Reading a nanobody interface, mutation by mutation

The target, a bacterial effector-associated domain-containing protein: MASTNDLSQRHQQIQLLFADDNISEAIKRLMDFVRDFSRDNADDLNEVIVISASYNRLNKAERRGTTGFDEIELRRNKLLYQALALMDGVIA

The starting binder, a nanobody (VHH): EVQLVESGGGLVQAGGSLRLSCAASGSISIILYAGWYRQAPGKQRVVVASIFYSGKAKYSNSVKGRFTISRDNAKNTVYLQMNSLKPEDTAVYYCWLLALSPRFYWGQGTQVTVSS

The two are predicted to dock like this:
């Protein structure tokens, strides 16, 4: 497979994983995506680490019921946007 | 520019039903994530339901079992079926969505009034 085709397929797969709330798998693949395709991957890898930490806090808050539904969904929206925008930046 | 247009609101008696629709006016990419929030006079905005690309849905406890969010990907339209309506459901209902090219859109709102 050509690396360009691989980049496009992996990009779409990660987008759909986030869209389906399969966020832990999406983050794992996002880490590998940045590692494989980012030209300045130190900053981009740090961003993935921040996204992962935010997901872990969100998931914990949701499971424990300590945060209201509207705040959970607001945080989820921000996480999704951040991850999608990071991938767009890597590809550009 | 793309705008979201909510419809289906109105006046209904307690125990009744309404179906809200949210359609994009203009060209929009695939909807990845969407939802509805509501705001009653003098109250803060609250999210009531969300739906993912796959059709998986999540609900606030206040509407769980009464409201159903759904989507029609061919029409880029999101719906909120509201059953067993109560006066406390009275609010302006707003839809929002996140499209594949990561852009948020949200609408102007549709009034739902539930009389006792």
């Amino acid at each position: 497979m050509a690396s360009t085709n691989d980049l496009s397929q992996r990009h779409q797969q990660i987008q759909l994983l986030f869209a389906d709330d399969n966020i832990s798998e999406a983050i794992k693949r996002l880490m590998d995506f940045v590692r494989d395709f980012s030209r300045d991957n130190a900053d981009d890898l740090n961003e993935v680490i921040v996204i992962s930490a935010s997901y872990n806090r969100l998931n914990k808050a949701e499971r424990r019921g300590t945060t209201g539904f509207d705040e959970i969904e607001l945080r989820r929206n921000k996480l999704l946007y951040q991850a999608l925008a990071l991938m767009d930046g890597v590809i550009a | 520019e793309v705008q979201l247009v909510e419809s289906g609101g109105g006046l209904v008696q307690a125990g009744g039903s309404l179906r809200l629709s949210c359609a994009a006016s203009g060209s929009i990419s695939i909807i990845l994530y969407a939802g509805w929030y509501r705001q009653a006079p003098g109250k803060q905005r609250v999210v009531v339901a969300s739906i993912f690309y796959s059709g998986k849905a999540k609900y606030s406890n206040s509407v769980k079992g009464r409201f159903t969010i759904s989507r029609d990907n061919a029409k880029n339209t999101v719906y909120l079926q509201m059953n067993s309506l109560k006066p406390e459901d009275t609010a302006v209902y707003y839809c929002w969505l996140l499209a594949l090219s990561p852009r948020f859109y949200w609408g102007q709102g549709t009034q739902v009034t539930v009389s006792s």

The site is almost entirely helical. One stretch of the target contributes Q15, L16, F18, A19, D20 and I23, along with the loop residue D21. Another contributes E62, F69, D70, E73, R76, N77, L80, Y81, L84, A85 and D88. Numbering is sequential along each chain, with no antibody scheme applied.

Every structure and binding verdict here comes from computation rather than experiment. Each step mutates the reference, meaning the best design so far. The first reference is the starting nanobody, which cannot be placed on the target with confidence.

Q: S50K/Y53D/K58V changes three binder CDR2 residues whose contacts are unknown. Is the variant predicted to retain less affinity than the reference?

A: Yes, it is predicted to retain less. It also lacks a reliable pose, so contacts cannot explain the decline. The starting design stays.

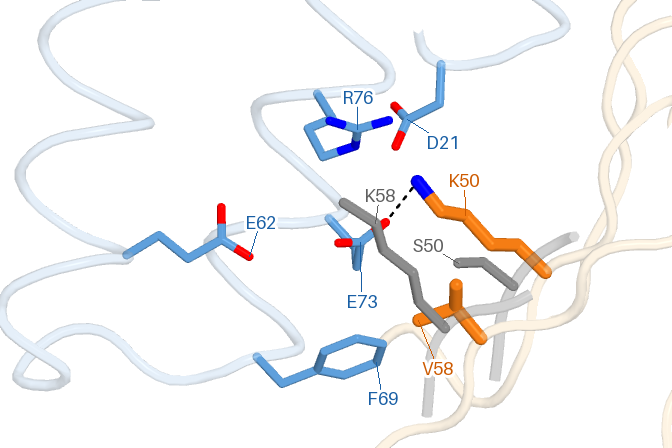
Binder mutations K58V and S50K near target D21, E62, F69, E73 and R76, with old side chains gray, new ones orange and target residues blue. Dashes in these pictures mark polar contacts in a single prediction; only those that persist from model to model count as bonds in the text.

Q: Y33R replaces a CDR1 tyrosine with no established partners. Is it correct to say that the variant outperforms the reference in predicted binding?

A: Correct, by a wide margin, and a confident pose emerges. R33 forms a salt bridge with target E73, hydrogen-bonds to N77 and lies against R76 and L80. Pairing with E73 probably helps settle the binder, despite the like charge of R76 nearby. Y33R is carried forward.

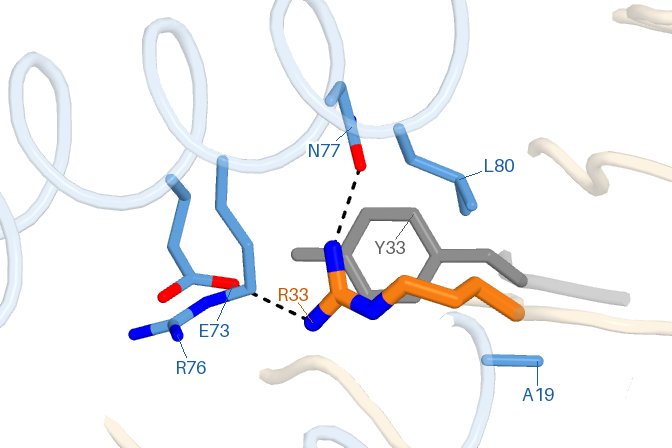
Y33R with target A19, E73, R76, N77 and L80.

Q: R33S/Y53F/L100I alters that arginine, a tyrosine touching target L16, A19 and D20, and a CDR3 leucine resting on Q15. Can it be regarded as beneficial for modelled engagement?

A: No, it is detrimental in the model and is dropped. S33 only grazes N77 and L80, F53 keeps L16 and A19 but loses D20, and I100 still meets Q15. Losing the E73 salt bridge may contribute, but the three effects cannot be separated.

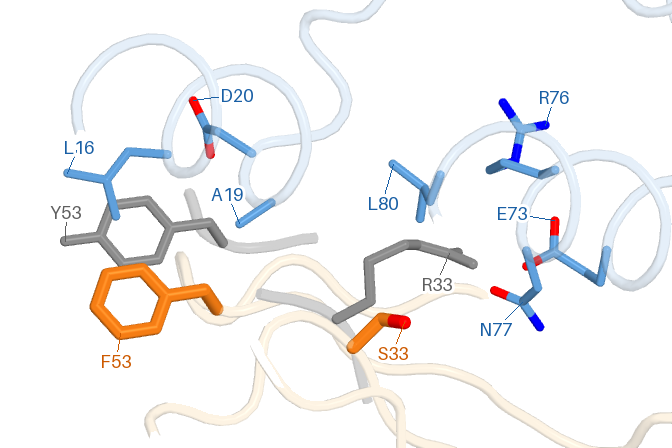
R33S and Y53F with target L16, A19, D20, E73, R76, N77 and L80.

Q: Binder Y53 leans on target L16, A19 and D20, with a backbone hydrogen bond to D20. If we introduced Y53R, should we expect the binder to improve?

A: No, expect no meaningful change. R53 keeps L16 and A19 and bonds backbone to backbone with A19, but makes no salt bridge to D20. Either long side chain seems able to cover this patch. The reference stands.

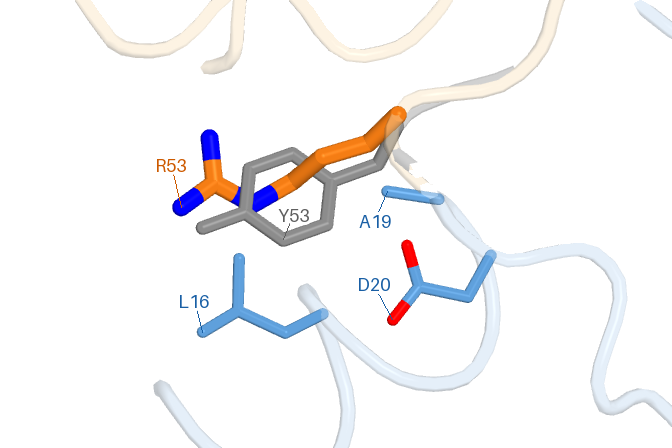
Y53R with target L16, A19 and D20.

Q: Y53D/K58F/S101G changes the same tyrosine, a lysine that pairs with target E62 and touches F69 and R76, and a serine with no steady partner. Does it reduce predicted affinity?

A: Yes, predicted affinity falls sharply, and the pose becomes uncertain. The variant adds an acid near D20 and removes the charge that paired with E62, and either could hurt. It is discarded.

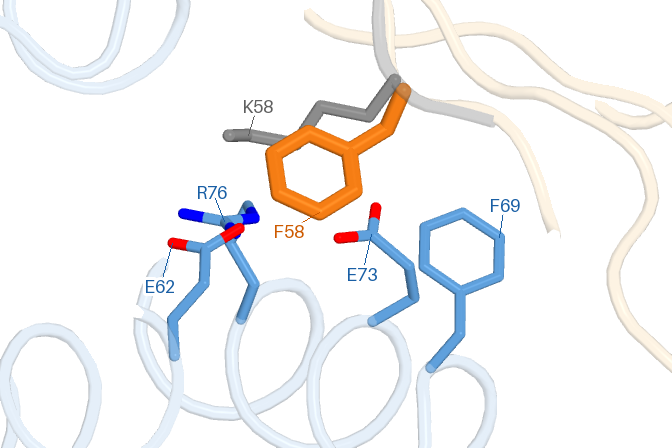
K58F with target E62, F69, E73 and R76.

Q: W96G removes a CDR3 tryptophan that contacts target N77. Is the variant predicted to retain less affinity than the reference?

A: No, it is predicted to retain about the same. G96 has no lasting contact, and binder F104 also loses N77, suggesting that this packing contributes little. The reference keeps W96.

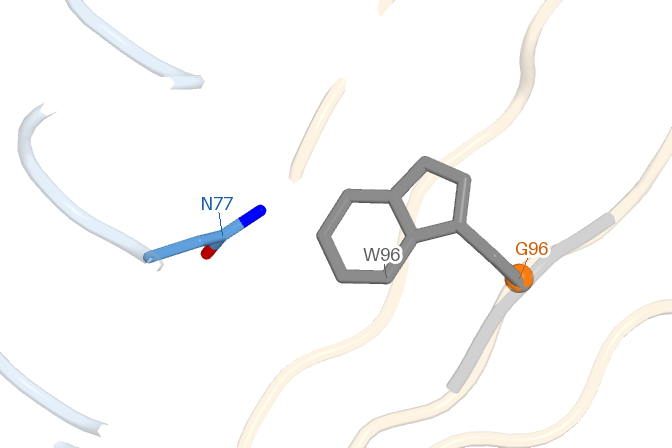
W96G with target N77.

Q: Y53D now comes alone, replacing the ring that covers target L16, A19 and D20. Is it correct to say that the variant outperforms the reference in predicted binding?

A: Incorrect; it underperforms badly in the model, with no dependable pose. A short carboxylate probably covers L16 and A19 poorly while repelling D20. This mutation alone could account for the fall seen with Y53D/K58F/S101G, and it is not kept.

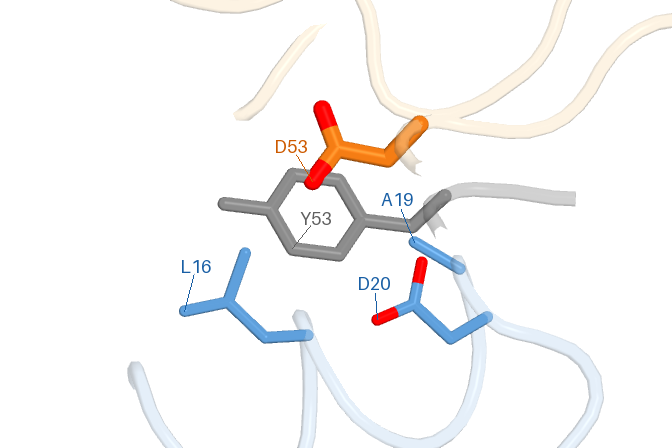
Y53D with target L16, A19 and D20.

Q: L32A/R33Y/K58R changes a leucine touching target A19 and L84, the arginine paired with E73, and the lysine paired with E62. Can it be regarded as beneficial for modelled engagement?

A: Yes, it is predicted to be beneficial. A32 touches just A19. Y33 hydrogen-bonds to E73 and R76 and lies along R76, N77 and L80. R58 forms salt bridges with both D21 and E62. The added bridge or the smaller residue at 32 may help, though neither is isolated. All three mutations enter the reference.

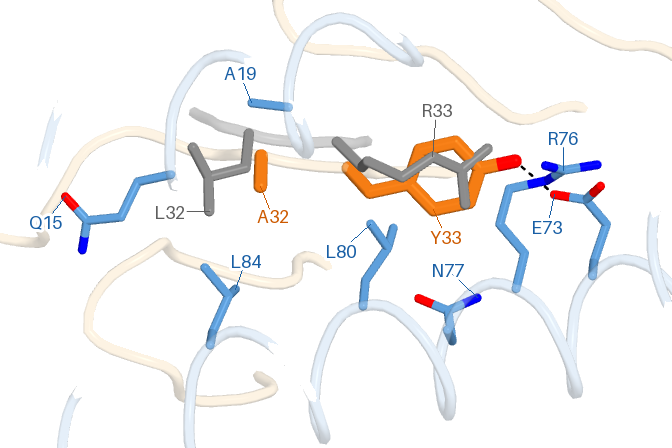
R33Y and L32A with target Q15, A19, E73, R76, N77, L80 and L84.

Q: Binder A32 touches only target A19. If we introduced A32F, should we expect the binder to improve?

A: No, expect a steep decline. F32 reaches F18, A19, L80 and L84, but binder Y53 loses L16 and its backbone bond to A19, and binder V47 loses its bond to D70. The ring probably wedges the partners out of register, so more contact at one position costs contact elsewhere. A32 stays.

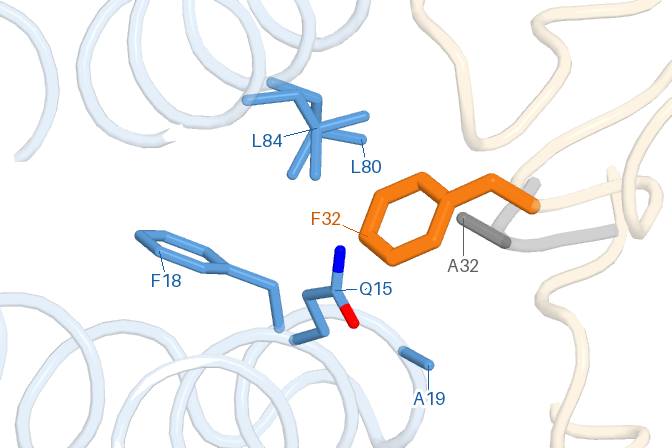
A32F with target Q15, F18, A19, L80 and L84.

Q: S50Y/Y53W/A99V enlarges a serine hydrogen-bonded to target E73, the tyrosine on L16 and A19, and an alanine grazing L84. Does it reduce predicted affinity?

A: Yes, predicted affinity drops greatly, and no pose is trustworthy. Crowding is plausible, as is loss of the serine's bond, but no single mutation can be blamed. The reference is unchanged.

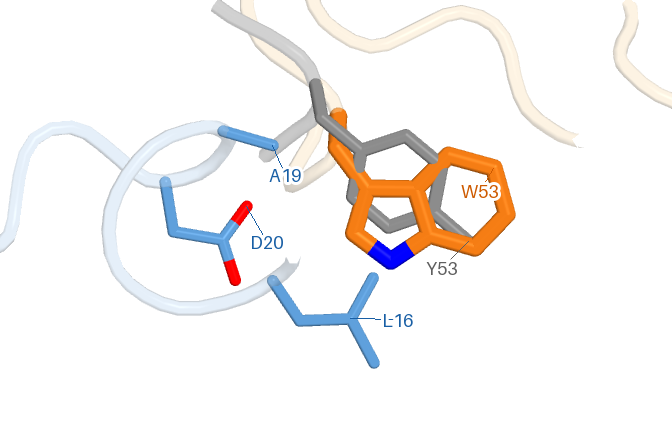
Y53W with target L16, A19 and D20.

Q: R58Q replaces the arginine that bridges target D21 and E62 and lies against F69 and R76. Is the variant predicted to retain less affinity than the reference?

A: Yes, far less is predicted, and the binder can no longer be placed reliably. Glutamine is shorter, polar and uncharged. This particular reference may depend on arginine's reach, its packing or its salt bridges. R58 stays.

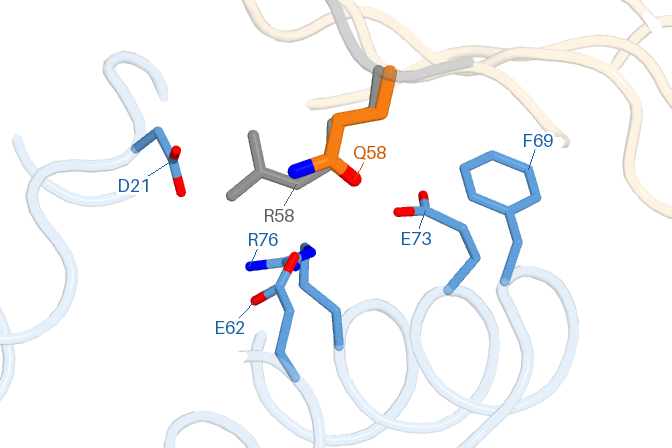
R58Q with target D21, E62, F69, E73 and R76.

Q: Y53F/A99G/L100R changes the tyrosine on target L16 and A19, the alanine near L84, and a leucine against Q15 and L84. Is it correct to say that the variant outperforms the reference in predicted binding?

A: Incorrect; it is predicted to underperform severely and has no convincing pose. A charge beside L84 or a floppier CDR3 could be responsible, though neither is tested alone. The variant is set aside.

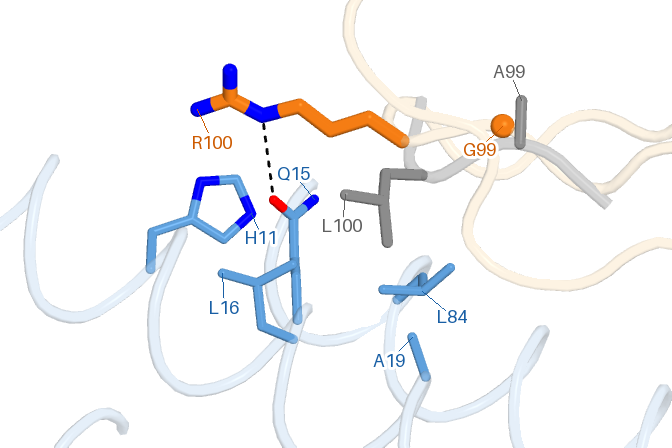
L100R and A99G with target H11, Q15, L16, A19 and L84.

Q: Binder Y33 currently hydrogen-bonds to target E73 and R76 and contacts N77 and L80. Can Y33R be regarded as beneficial for modelled engagement in this background?

A: Yes, it is beneficial in the model and is carried forward. R33 regains the E73 salt bridge and N77 hydrogen bond, while binder S54 gains a hydrogen bond to D20. Arginine appears to suit this spot better than tyrosine, implying that the earlier triple's gain came from L32A, K58R or both.

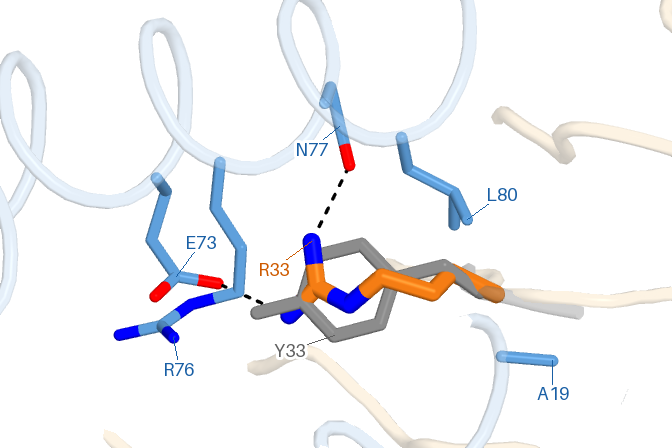
Y33R with target A19, E73, R76, N77 and L80.

Q: Binder Y59 only brushes target F69. If we introduced Y59F, should we expect the binder to improve?

A: No, expect essentially no change. F59 brushes F69 in the same way, so the hydroxyl seems to do little for the interface. Y59 is retained.

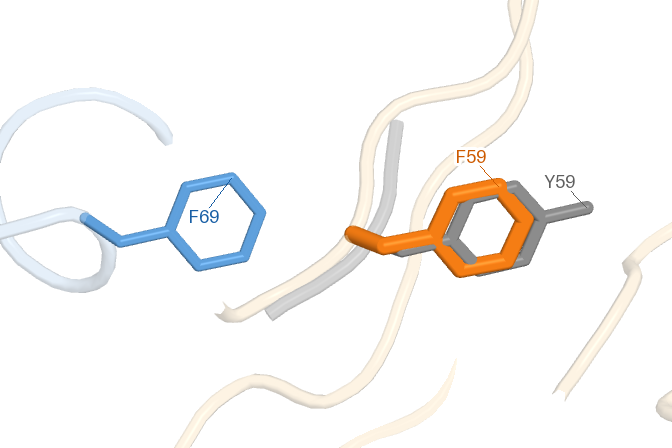
Y59F with target F69.

Q: In the present reference, binder R58 rests on target F69 near the like-charged R76, without its earlier salt bridges. Does R58M reduce predicted affinity?

A: No, predicted affinity seems steady. M58 keeps the F69 contact, so a long nonpolar chain appears sufficient here. Glutamine was tried when R58 bridged two acids and position 33 was tyrosine, so the contrast may reflect background as much as chemistry. The reference keeps R58.

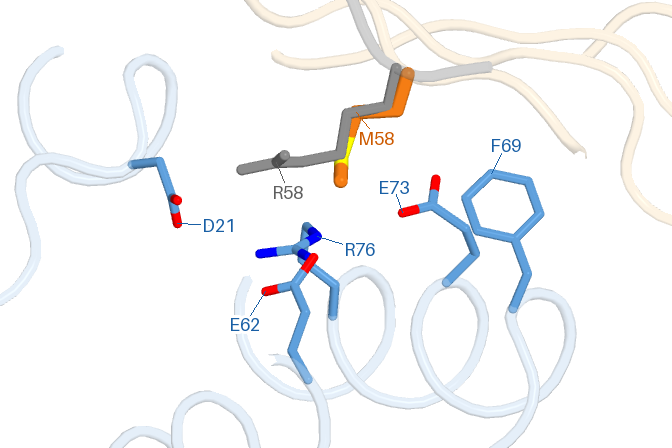
R58M with target D21, E62, F69, E73 and R76.

Q: Y53R/S54N/K56S changes the tyrosine on target L16 and A19, a serine hydrogen-bonded to D20, and a lysine skimming D20 and D21. Is the variant predicted to retain less affinity than the reference?

A: No, it is predicted to hold more. R53 keeps the tyrosine's contacts and adds a salt bridge to D20. N54 hydrogen-bonds with D20, including its backbone. S56 hydrogen-bonds to D21, and R58 pairs with D21 again. This network around both aspartates likely explains the gain, but Y53R alone was neutral in an earlier background, so credit goes to the set. All three are carried forward.

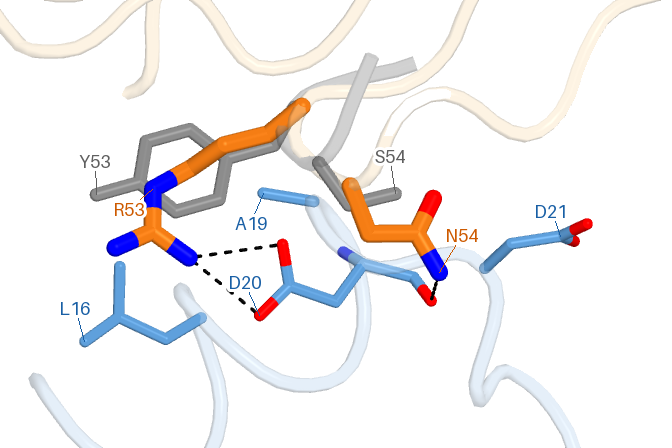
Y53R and S54N with target L16, A19, D20 and D21.

Q: R33V replaces the arginine that pairs with target E73, bonds to N77 and touches R76 and L80. Is it correct to say that the variant outperforms the reference in predicted binding?

A: Incorrect; predicted performance is on par. V33 makes only slight contact with N77 and L80, while binder F52 gains I23 and L80. That packing, together with the remodelled CDR2, may offset the missing salt bridge. R33 stays, although it is replaceable here.

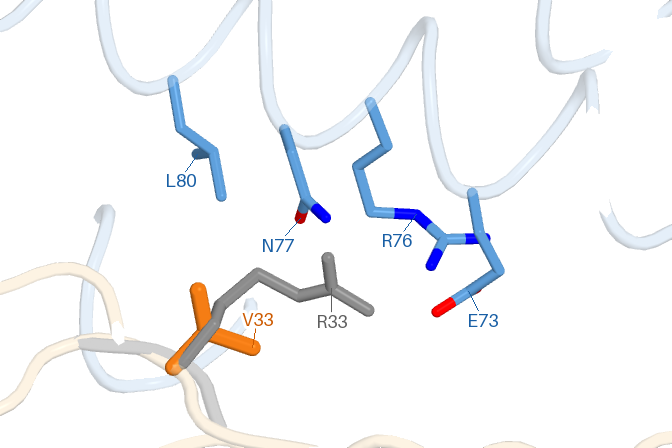
R33V with target E73, R76, N77 and L80.

Q: F52L/L98K/S101R changes a phenylalanine against target A19, D21 and R76, a leucine on L80, and a serine at the fringe of D88. Can it be regarded as beneficial for modelled engagement?

A: No, it is predicted to be strongly detrimental, and confidence in the pose is lost. Removing the ring or placing a charge against L80 could each be costly, but their shares are unknown. None of the three is kept.

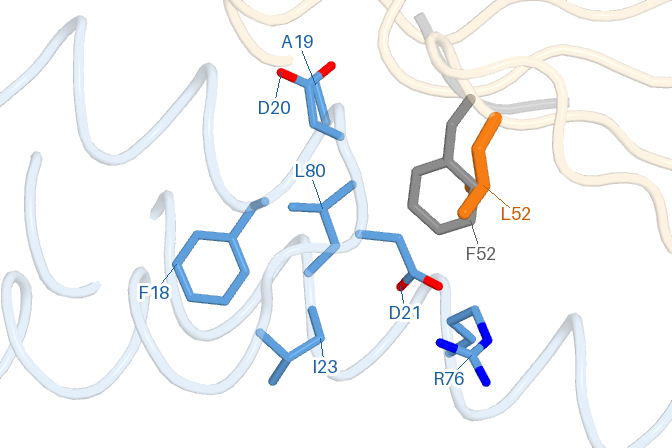
F52L with target F18, A19, D20, D21, I23, R76 and L80.

Q: F52H/N54H/S56K changes that same phenylalanine, the asparagine bonded to target D20, and the serine bonded to D21. If we introduced it, should we expect the binder to improve?

A: No, expect a decline. H52 hydrogen-bonds to D21 but leaves A19 and R76. H54 bonds to D20 without the former backbone links, and K56 forms a salt bridge with D21. The new polar contacts apparently fail to repay what is lost, and the reference stands.

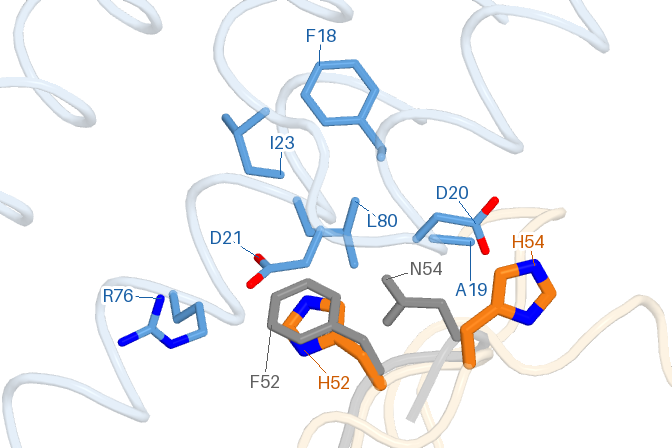
F52H and N54H with target F18, A19, D20, D21, I23, R76 and L80.

The best design overall is L32A/Y33R/Y53R/S54N/K56S/K58R, with a confident modelled interface and far better predicted binding than the start.

Its sequence: EVQLVESGGGLVQAGGSLRLSCAASGSISIIARAGWYRQAPGKQRVVVASIFRNGSARYSNSVKGRFTISRDNAKNTVYLQMNSLKPEDTAVYYCWLLALSPRFYWGQGTQVTVSS

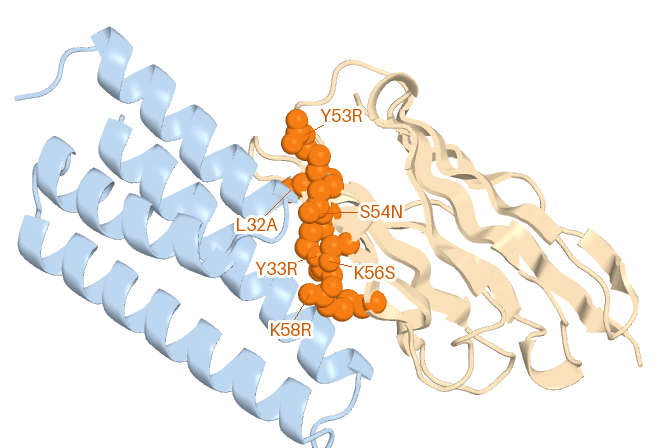
The final complex, with the target pale blue, the binder pale orange and side chains that differ from the start as orange spheres.

The predictions favor a CDR2 fitted around target D20 and D21. That means a long side chain at binder position 53 to cover L16 and A19, hydrogen-bonding residues such as N54 and S56, and the ring of F52 against A19, D21 and R76, although the last three are only tested in groups. Position 58 favors a long chain against F69: arginine can also reach D21 and E62, and methionine matches it in one background.

In CDR1, the predictions favor arginine over tyrosine at 33, facing target E73 and N77, with valine doing as well once CDR2 is remodelled. Alanine fits at 32, beside A19. In the final model, binder V47 and S50 add contacts around target E73, while the nonpolar L98, L100, P102 and F104 cover the face formed by L80, Y81, L84 and A85. W96 and the hydroxyl of Y59 seem to matter little.

The predictions argue most clearly against aspartate at 53, a bulky ring at 32, and glutamine at 58 where arginine is bridging the two acids. With less certainty, they also disfavor enlarging 50, 53 and 99 together, or putting charges in place of the CDR3 leucines.